# Point mutations in a minibinder against a winged helix-turn-helix regulator

The target was a bacterial winged helix-turn-helix transcriptional regulator.

Target sequence: MRAAAFRALSDPIRLSILDQLNRGRRCVCDLQEVLDVAPNLLSYHLRILREAGLVVSFRRGRWVDYQIADGAAEAVRAALPSPLIEVVS

Starting binder sequence: SKGKIEKANEFNKIAIKLISEKSVSESSVKSLEEILSFVESLKSEGEEEALKAISKIKMYALLYKMYEIYEENPDDENAKKGFEIAKRIFKLVL

A model of the two together, with the target as the first chain:
């Protein structure tokens, strides 16, 4: 979980996806349009974020929406390495 | 207010750039100082909606990245400064 979370957060496209989703649930087509990325590339990045537990998907008919997973920020905070525990205390 | 929320979004984009870099320049330190000053002002002014617009996930990733660079380059003064500033930002958005 920890290494996967911070590896997922090391890519500017994935960070931009999260920036868009910080504003609320978005459909995949809106993300494609705003981020100007190829559909297969966007699917790849969304899969990485989903597998890292940072986003969740919802099927809405033929559409797929994404949002930040509940508790994702807390999970990332908890994944910080031991030397950073002093910062959080 | 809406102006503070949009500025928070601009700082989210600056954080993305900083996370994507492999070293800490003097301009990176200045960007971190600007983020810190902005977050401090939001806290002191009670701008809760603008604070919510600041992405906690990106601030945690920024802290981790600054720690990583400093750990790999402990003699780099900019890396040291970047890590110290990131720790202060993190405590404010906690």
């Amino acid at each position: 979980m920890r290494a996967a979370a911070f590896r997922a957060l090391s890519d500017p496209i994935r960070l931009s996806i999260l920036d868009q989703l910080n504003r609320g649930r978005r459909c995949v087509c809106d993300l494609q349009e705003v981020l100007d990325v190829a559909p297969n590339l966007l699917s790849y990045h969304l899969r990485i974020l989903r597998e890292a537990g940072l986003v969740v998907s919802f099927r809405r008919g033929r559409w797929v929406d994404y949002q930040i997973a509940d508790g994702a920020a807390e999970a990332v905070r908890a994944a910080l390495p031991s030397p950073l525990i002093e910062v959080v205390s | 207010s809406k102006g503070k929320i949009e500025k928070a979004n601009e700082f989210n984009k600056i954080a993305i750039k900083l996370i994507s870099e492999k070293s800490v320049s003097e301009s990176s330190v200045k960007s971190l100082e600007e983020i810190l000053s902005f977050v401090e002002s939001l806290k002191s002014e009670g701008e809760e909606e603008a604070l919510k617009a600041i992405s906690k996930i990106k601030m945690y990733a920024l802290l981790y990245k600054m720690y990583e660079i400093y750990e790999e380059n402990p003699d780099d003064e900019n890396a040291k400064k970047g890590f110290e500033i990131a720790k202060r930002i993190f405590k404010l958005v906690l």

All structures and mutation effects described here were computed, and none was measured in an experiment.

## Binder helices 4 and 5 and the target's C-terminal region

The first variant put K56Y into helix 4 of the starting binder, where the lysine only grazed target A73. Introducing it gave a large decline in predicted binding. The variant could not be placed reliably on the target, so there were no contacts to explain the loss. The parent sequence, meaning the best design so far, kept K56.

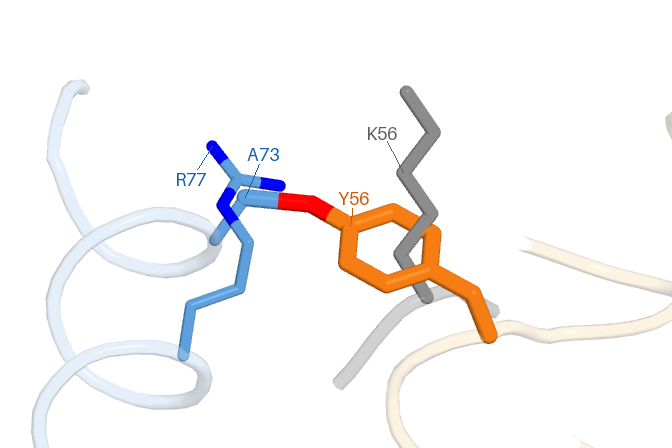
K56Y beside target A73 and R77, with the old side chain in gray, the new one in orange and target residues in blue. Dashes in these pictures mark polar contacts in a single prediction; the description keeps to bonds found in a majority of the models.

K87D reversed the charge of a helix 5 residue that lay against target V87. The takeaway was that predicted binding deteriorated badly. No trustworthy pose emerged, but lysine's long carbon stem can cover a valine in a way that a short, charged aspartate probably cannot.

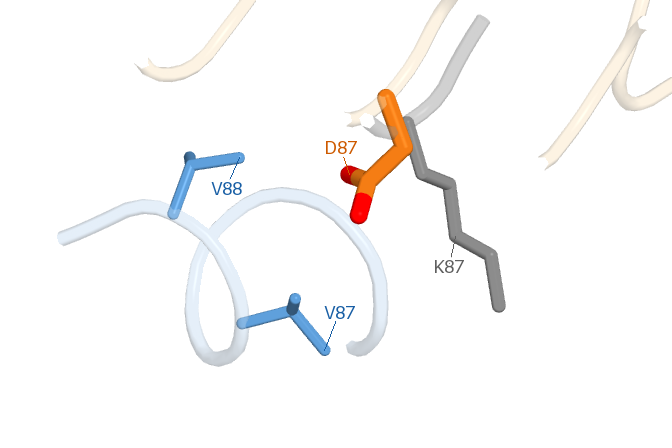
K87D with target V87 and V88.

Y60Q replaced a helix 4 tyrosine that spanned target A73, V76 and R77. This mutation strongly disfavored binding in the model, and the arrangement of the complex became uncertain. A broad ring can cover neighboring turns of a target helix, and a flexible, polar glutamine was likely a poor substitute.

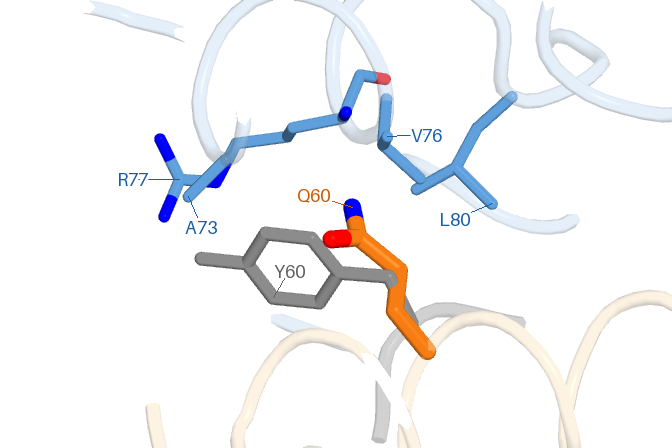
Y60Q with target A73, V76, R77 and L80.

I57V trimmed one carbon from a helix 4 residue nestled among target L9, A72 and A73. Predicted binding suffered, though less than in the preceding variants. Without a dependable pose the reason is a guess, but valine may have been too short to fill this nonpolar hollow.

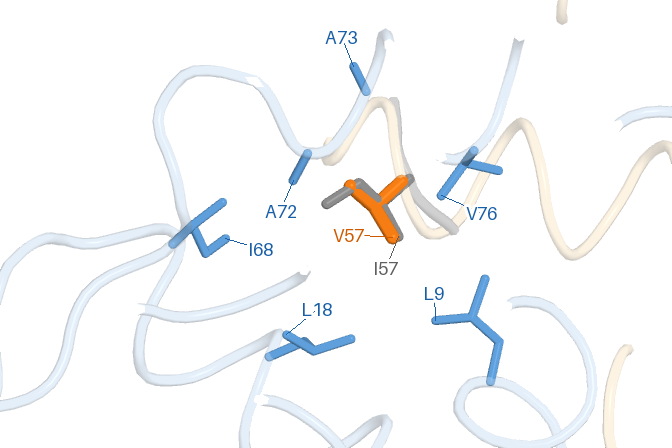
I57V among target L9, L18, I68, A72, A73 and V76.

F90M exchanged a helix 5 ring that rested on target V88 for a flexible, unbranched side chain. The model suggested that it greatly enhanced recognition of the target. The methionine only brushed target V87 and V88, so extra direct contact did not explain the gain. Removing a rigid, bulky group may have let the surrounding surfaces fit better. This variant became the parent sequence.

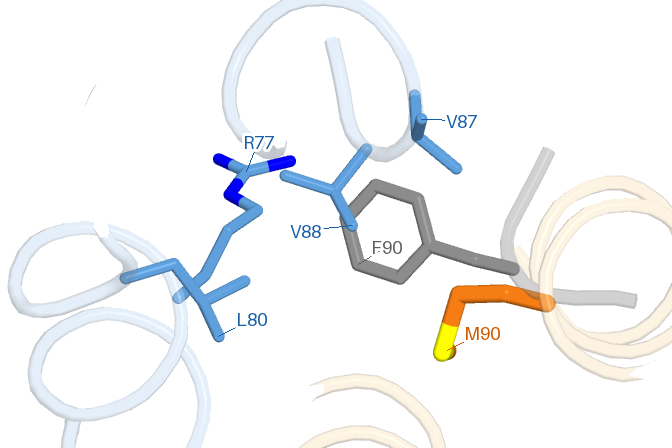
F90M with target R77, L80, V87 and V88.

L94Q made the binder's last residue polar, where leucine had leaned on target V88. The predicted binding call was essentially unchanged from the parent sequence. Glutamine kept that contact and added a hydrogen bond to the backbone of target V87. At a chain end, such a bond may do little more than replace one to water. L94 stayed.

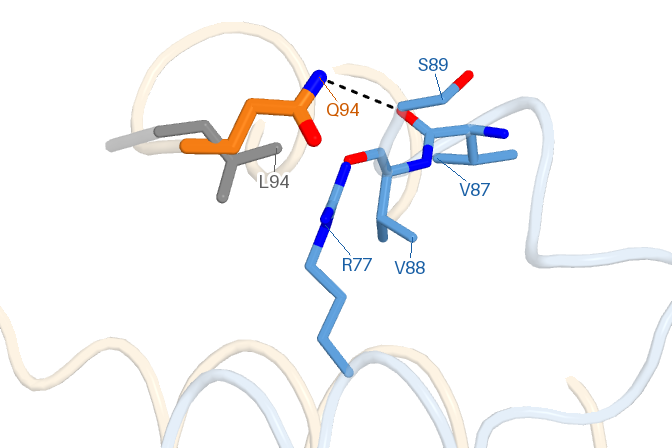
L94Q with target R77, V87, V88 and S89.

## The nonpolar face around helix 4

Y64I removed a helix 4 ring that touched target F6, L80 and P81. Introducing it brought a steep decline in predicted binding. Isoleucine still reached F6 and L80 but lost P81. Elsewhere, binder L63 lost target V87, while binder Y60 gained target L80. Poorer packing in this particular background is plausible, although these contacts did not establish that a ring was required.

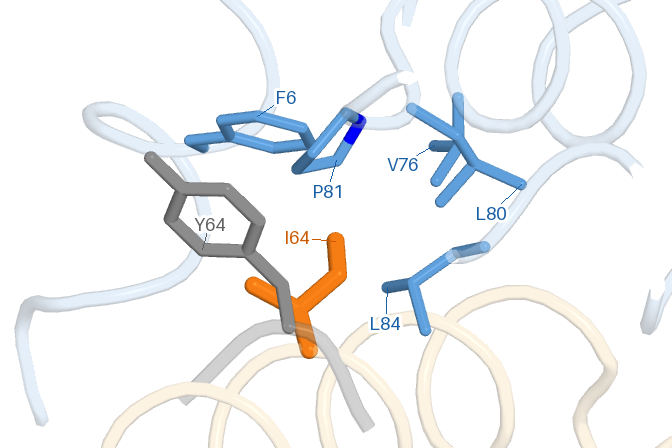
Y64I with target F6, V76, L80, P81 and L84.

L63P changed the adjacent leucine, which sat against target L84 and V87. The upshot was that modelled binding deteriorated sharply. Proline retained only L84. Binder Y60 and K91 lost target V88 and V87, respectively, while binder M90 and L94 picked up target L80 and R77. Proline lacks the backbone NH needed for helical hydrogen bonding, so it probably distorted helix 4.

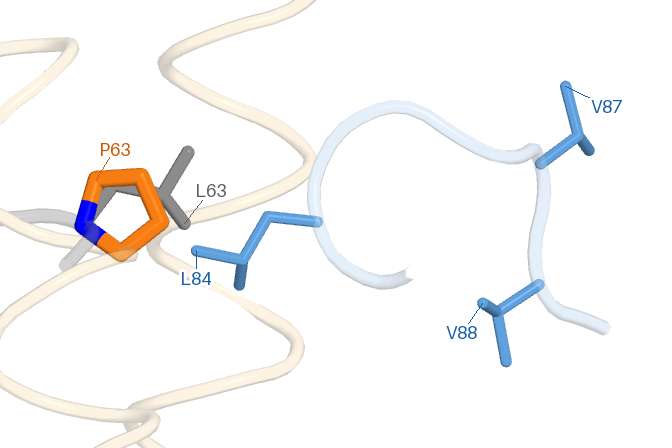
L63P with target L84, V87 and V88.

I57F put a ring where isoleucine met target L9, A72 and A73. In this part of the interface, it was predicted to disfavor binding heavily. Phenylalanine kept L9 and A72 and reached target L18, I68 and V76, but left A73. Binder A53 lost its backbone hydrogen bond to target N22, and binder Y60 and Y64 each lost a packing partner, though Y60 gained another. The ring may have wedged the surfaces apart. Together with the valine result, this suggested a site sized closely for isoleucine.

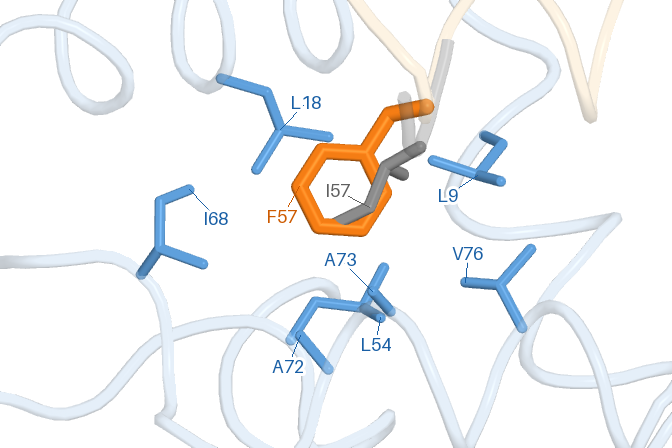
I57F among target L9, L18, L54, I68, A72, A73 and V76.

Y67K replaced a helix 4 tyrosine lying across target P81, P83 and L84. Here, predicted binding suffered severely. Lysine made only glancing contact with P81, and binder L63 lost target V87, although binder I57 gained target V76. Aromatic rings pack well against prolines, and a narrow, charged side chain probably left this patch poorly covered.

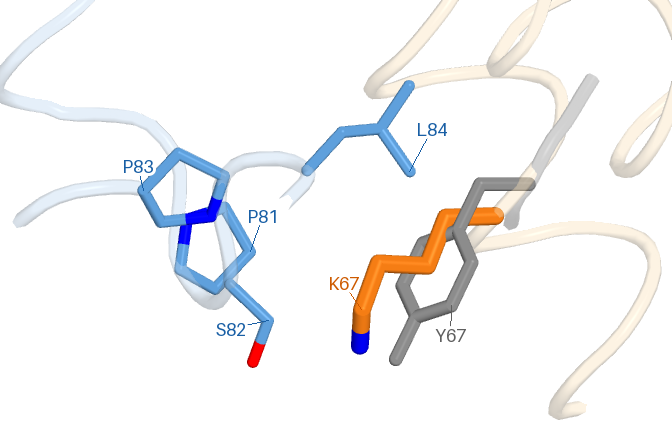
Y67K with target P81, S82, P83 and L84.

## Helix 5 and the target's tail

M90V shortened the methionine that lightly touched target V87 and V88. The model suggested better recognition of the target, and V90 was carried into the parent sequence. Valine just skimmed V88, while binder Y60 lost target V88 and binder L63 lost target V87. The contacts therefore did not explain the gain. Still, the order from phenylalanine to methionine to valine fitted a preference for less bulk here.

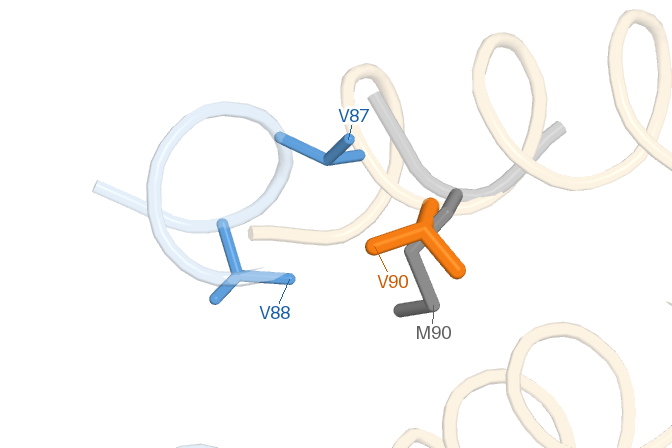
M90V with target V87 and V88.

## Around the target helix from P12 to R23

A53D added a negative charge in binder helix 3, where alanine's backbone formed a hydrogen bond with target N22. The computed call was weaker binding than the parent sequence. Aspartate kept that bond and made a salt bridge with target R23, but binder I16 lost target S16 and binder K58 lost its hydrogen bond to the backbone of target L15. An exposed salt bridge may have been worth too little to offset those changes.

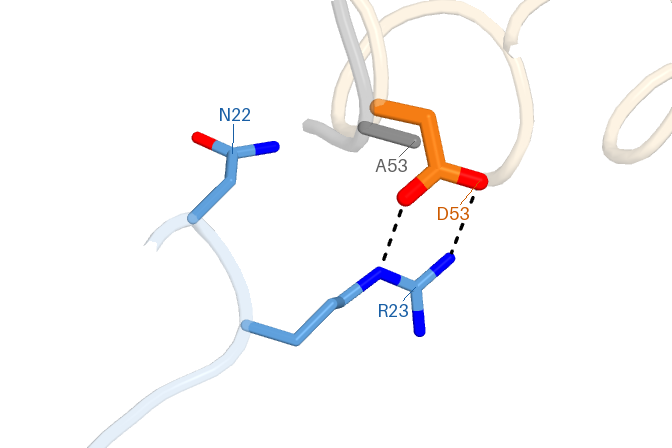
A53D with target N22 and R23.

K58I removed a helix 4 lysine that formed a salt bridge with target D19 and a hydrogen bond to the backbone of target L15. Introducing it gave an improvement in predicted binding, and I58 joined the parent sequence. Isoleucine packed against D19, which found new polar partners in binder helix 1: a hydrogen bond from N12 and a salt bridge from K13. Binder K52 also gained a backbone hydrogen bond to target N22, while binder I16 lost target S16. A nonpolar residue probably suited this spot because other side chains could satisfy the aspartate's charge.

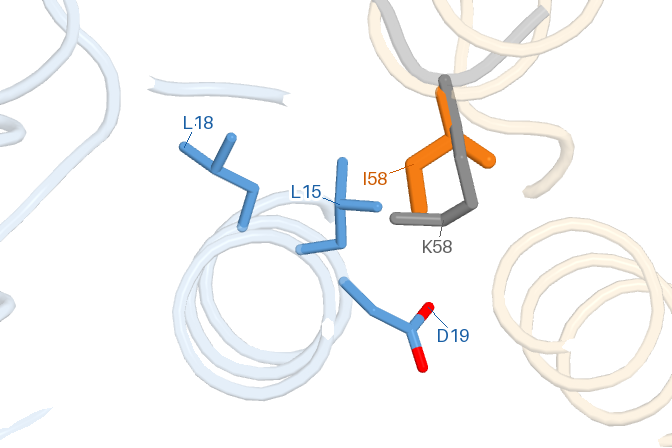
K58I with target L15, L18 and D19.

I16F enlarged a helix 1 residue that contacted target P12 and L15. The takeaway was a deterioration in predicted binding. The ring lay over target L15, S16 and D19 and left P12. The bonds from binder N12 and K13 to D19 disappeared, as did the one from binder K52 to target N22. Phenylalanine likely crowded this polar network.

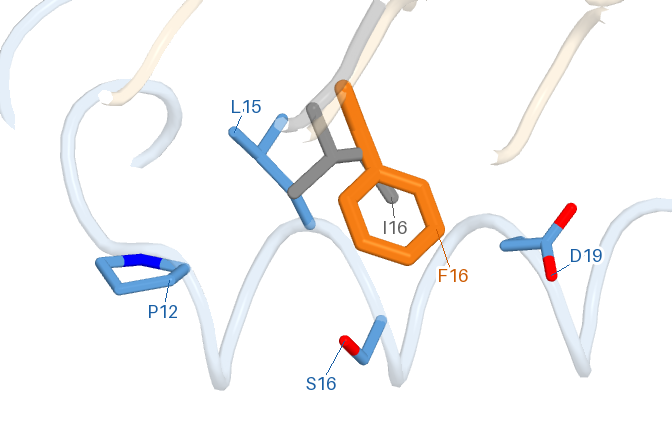
I16F with target P12, L15, S16 and D19.

A61L added bulk in helix 4, where alanine's methyl group met target L9. The mutation disfavored binding in the prediction. Leucine touched target F6, L9 and L15, and binder Y60 and Y64 gained contacts too, yet binder I16 came away from target P12. The helix may need a small residue here to sit close to the target, however much a larger one can touch.

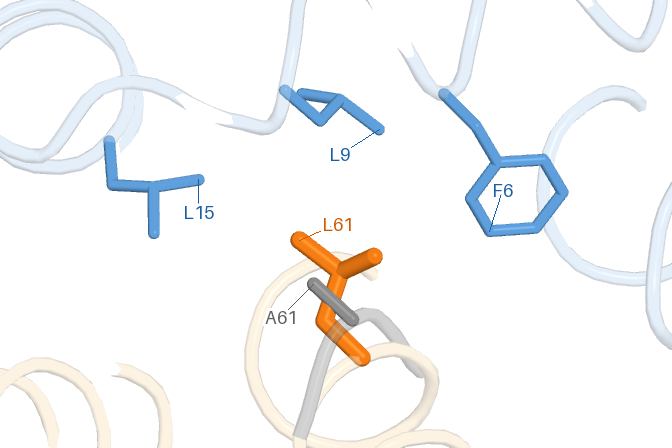
A61L with target F6, L9 and L15.

I58L moved the branch point of the side chain resting on target D19. Predicted binding was practically unaffected, and I58 stayed. Leucine contacted target L15 instead, binder I16 shifted from target P12 to D19, and the hydrogen bonds from binder N12 and K52 were lost. Either aliphatic residue seemed acceptable, which also suggested that those two bonds were not essential.

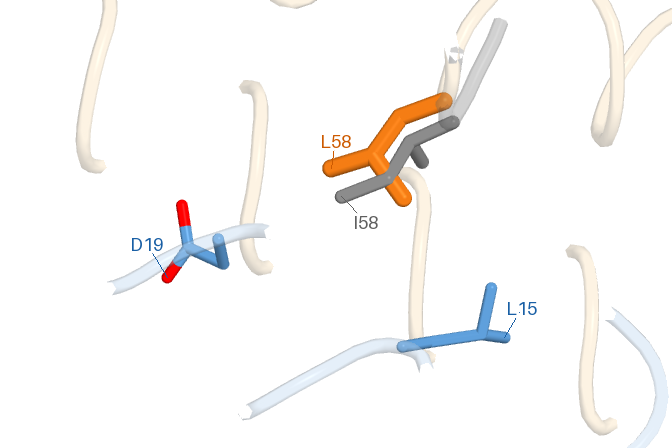
I58L with target L15 and D19.

## Helix 4 beside target L80 to L84

L63M lengthened a residue that, in this parent sequence, touched only target L84. The model suggested no real effect on recognition of the target. Methionine reached target L80, L84 and V87, but among other shifts, binder Y64 lost target L80 and binder Y67 lost target P81. Gains and losses may have cancelled, and the mutation was not kept.

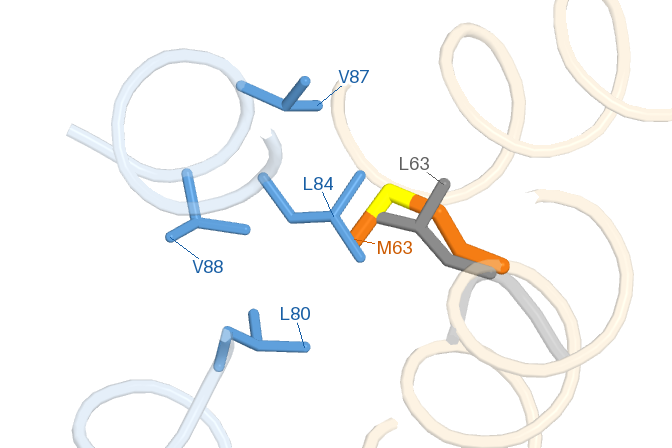
L63M with target L80, L84, V87 and V88.

L63I swapped the same leucine, against target L84, for its isomer. The predicted binding call was level with the parent sequence, so L63 remained. Isoleucine held the L84 contact and no others changed. This position apparently tolerated several nonpolar shapes, provided they were compatible with a helix.

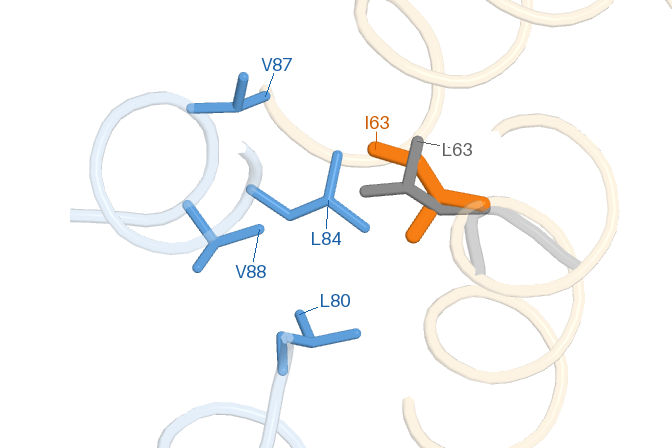
L63I with target L80, L84, V87 and V88.

Y64V put a small branched residue in place of the tyrosine touching target F6, L80 and P81. Introducing it gave no appreciable shift in predicted binding, and Y64 was retained. Valine kept F6 and P81 but lost L80. Binder K56 took over target A73 from binder Y60, and binder Y67 lost target P81. Unlike isoleucine at position 64, valine preserved its own P81 contact, which may have mattered. However, the two parent sequences also differed at positions 58 and 90, so side chain and background could not be separated.

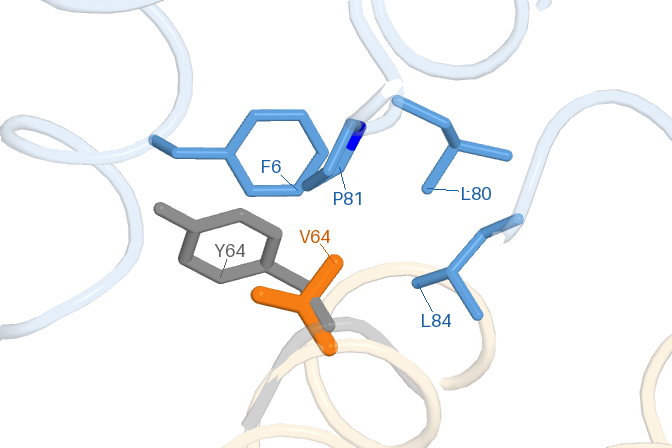
Y64V with target F6, L80, P81 and L84.

## The interface as a whole

The best design carried K58I+F90V relative to the start, with position 90 passing through methionine. It was predicted to bind far better than the starting binder, and its interface was modelled with confidence.

Final binder sequence: SKGKIEKANEFNKIAIKLISEKSVSESSVKSLEEILSFVESLKSEGEEEALKAISKIIMYALLYKMYEIYEENPDDENAKKGFEIAKRIVKLVL

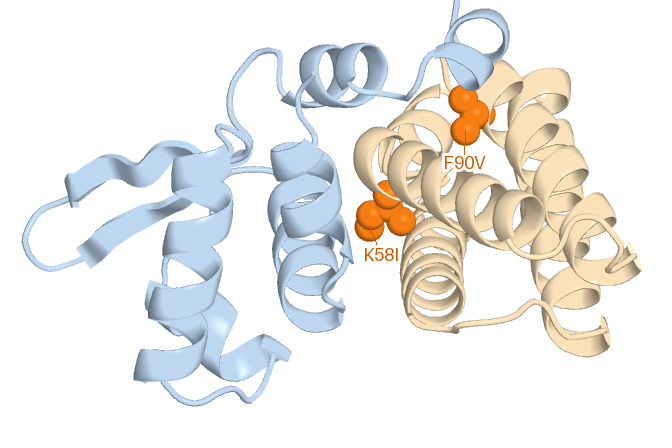
The whole final complex, with the target in pale blue, the binder in pale orange and the side chains that differ from the start as orange spheres.

For this target, the predictions favored a closely fitted nonpolar face on binder helix 4. That meant isoleucine at 57 against target L9, A72, A73 and V76, a small alanine at 61 over target L9, and tyrosines at 60 and 67 covering the target's A73 to R77 and P81 to L84 patches. Binder position 63 accepted leucine, isoleucine or methionine. Tyrosine was a dependable choice at 64, although valine matched it in one background.

Around target D19, the predictions favored an aliphatic residue at binder position 58 and isoleucine over phenylalanine at 16, with binder N12 and K13 available as polar partners. Near the target's tail, they favored keeping binder K87 and using a compact nonpolar residue at 90.

The binder changes to avoid, by these predictions, were extra bulk at 16, 57 or 61, a shorter residue at 57, polar replacements for Y60 or Y67, proline at 63, isoleucine at 64, tyrosine at 56, and aspartate at 53 or 87. Fit appeared to matter more than how many target residues a side chain could reach.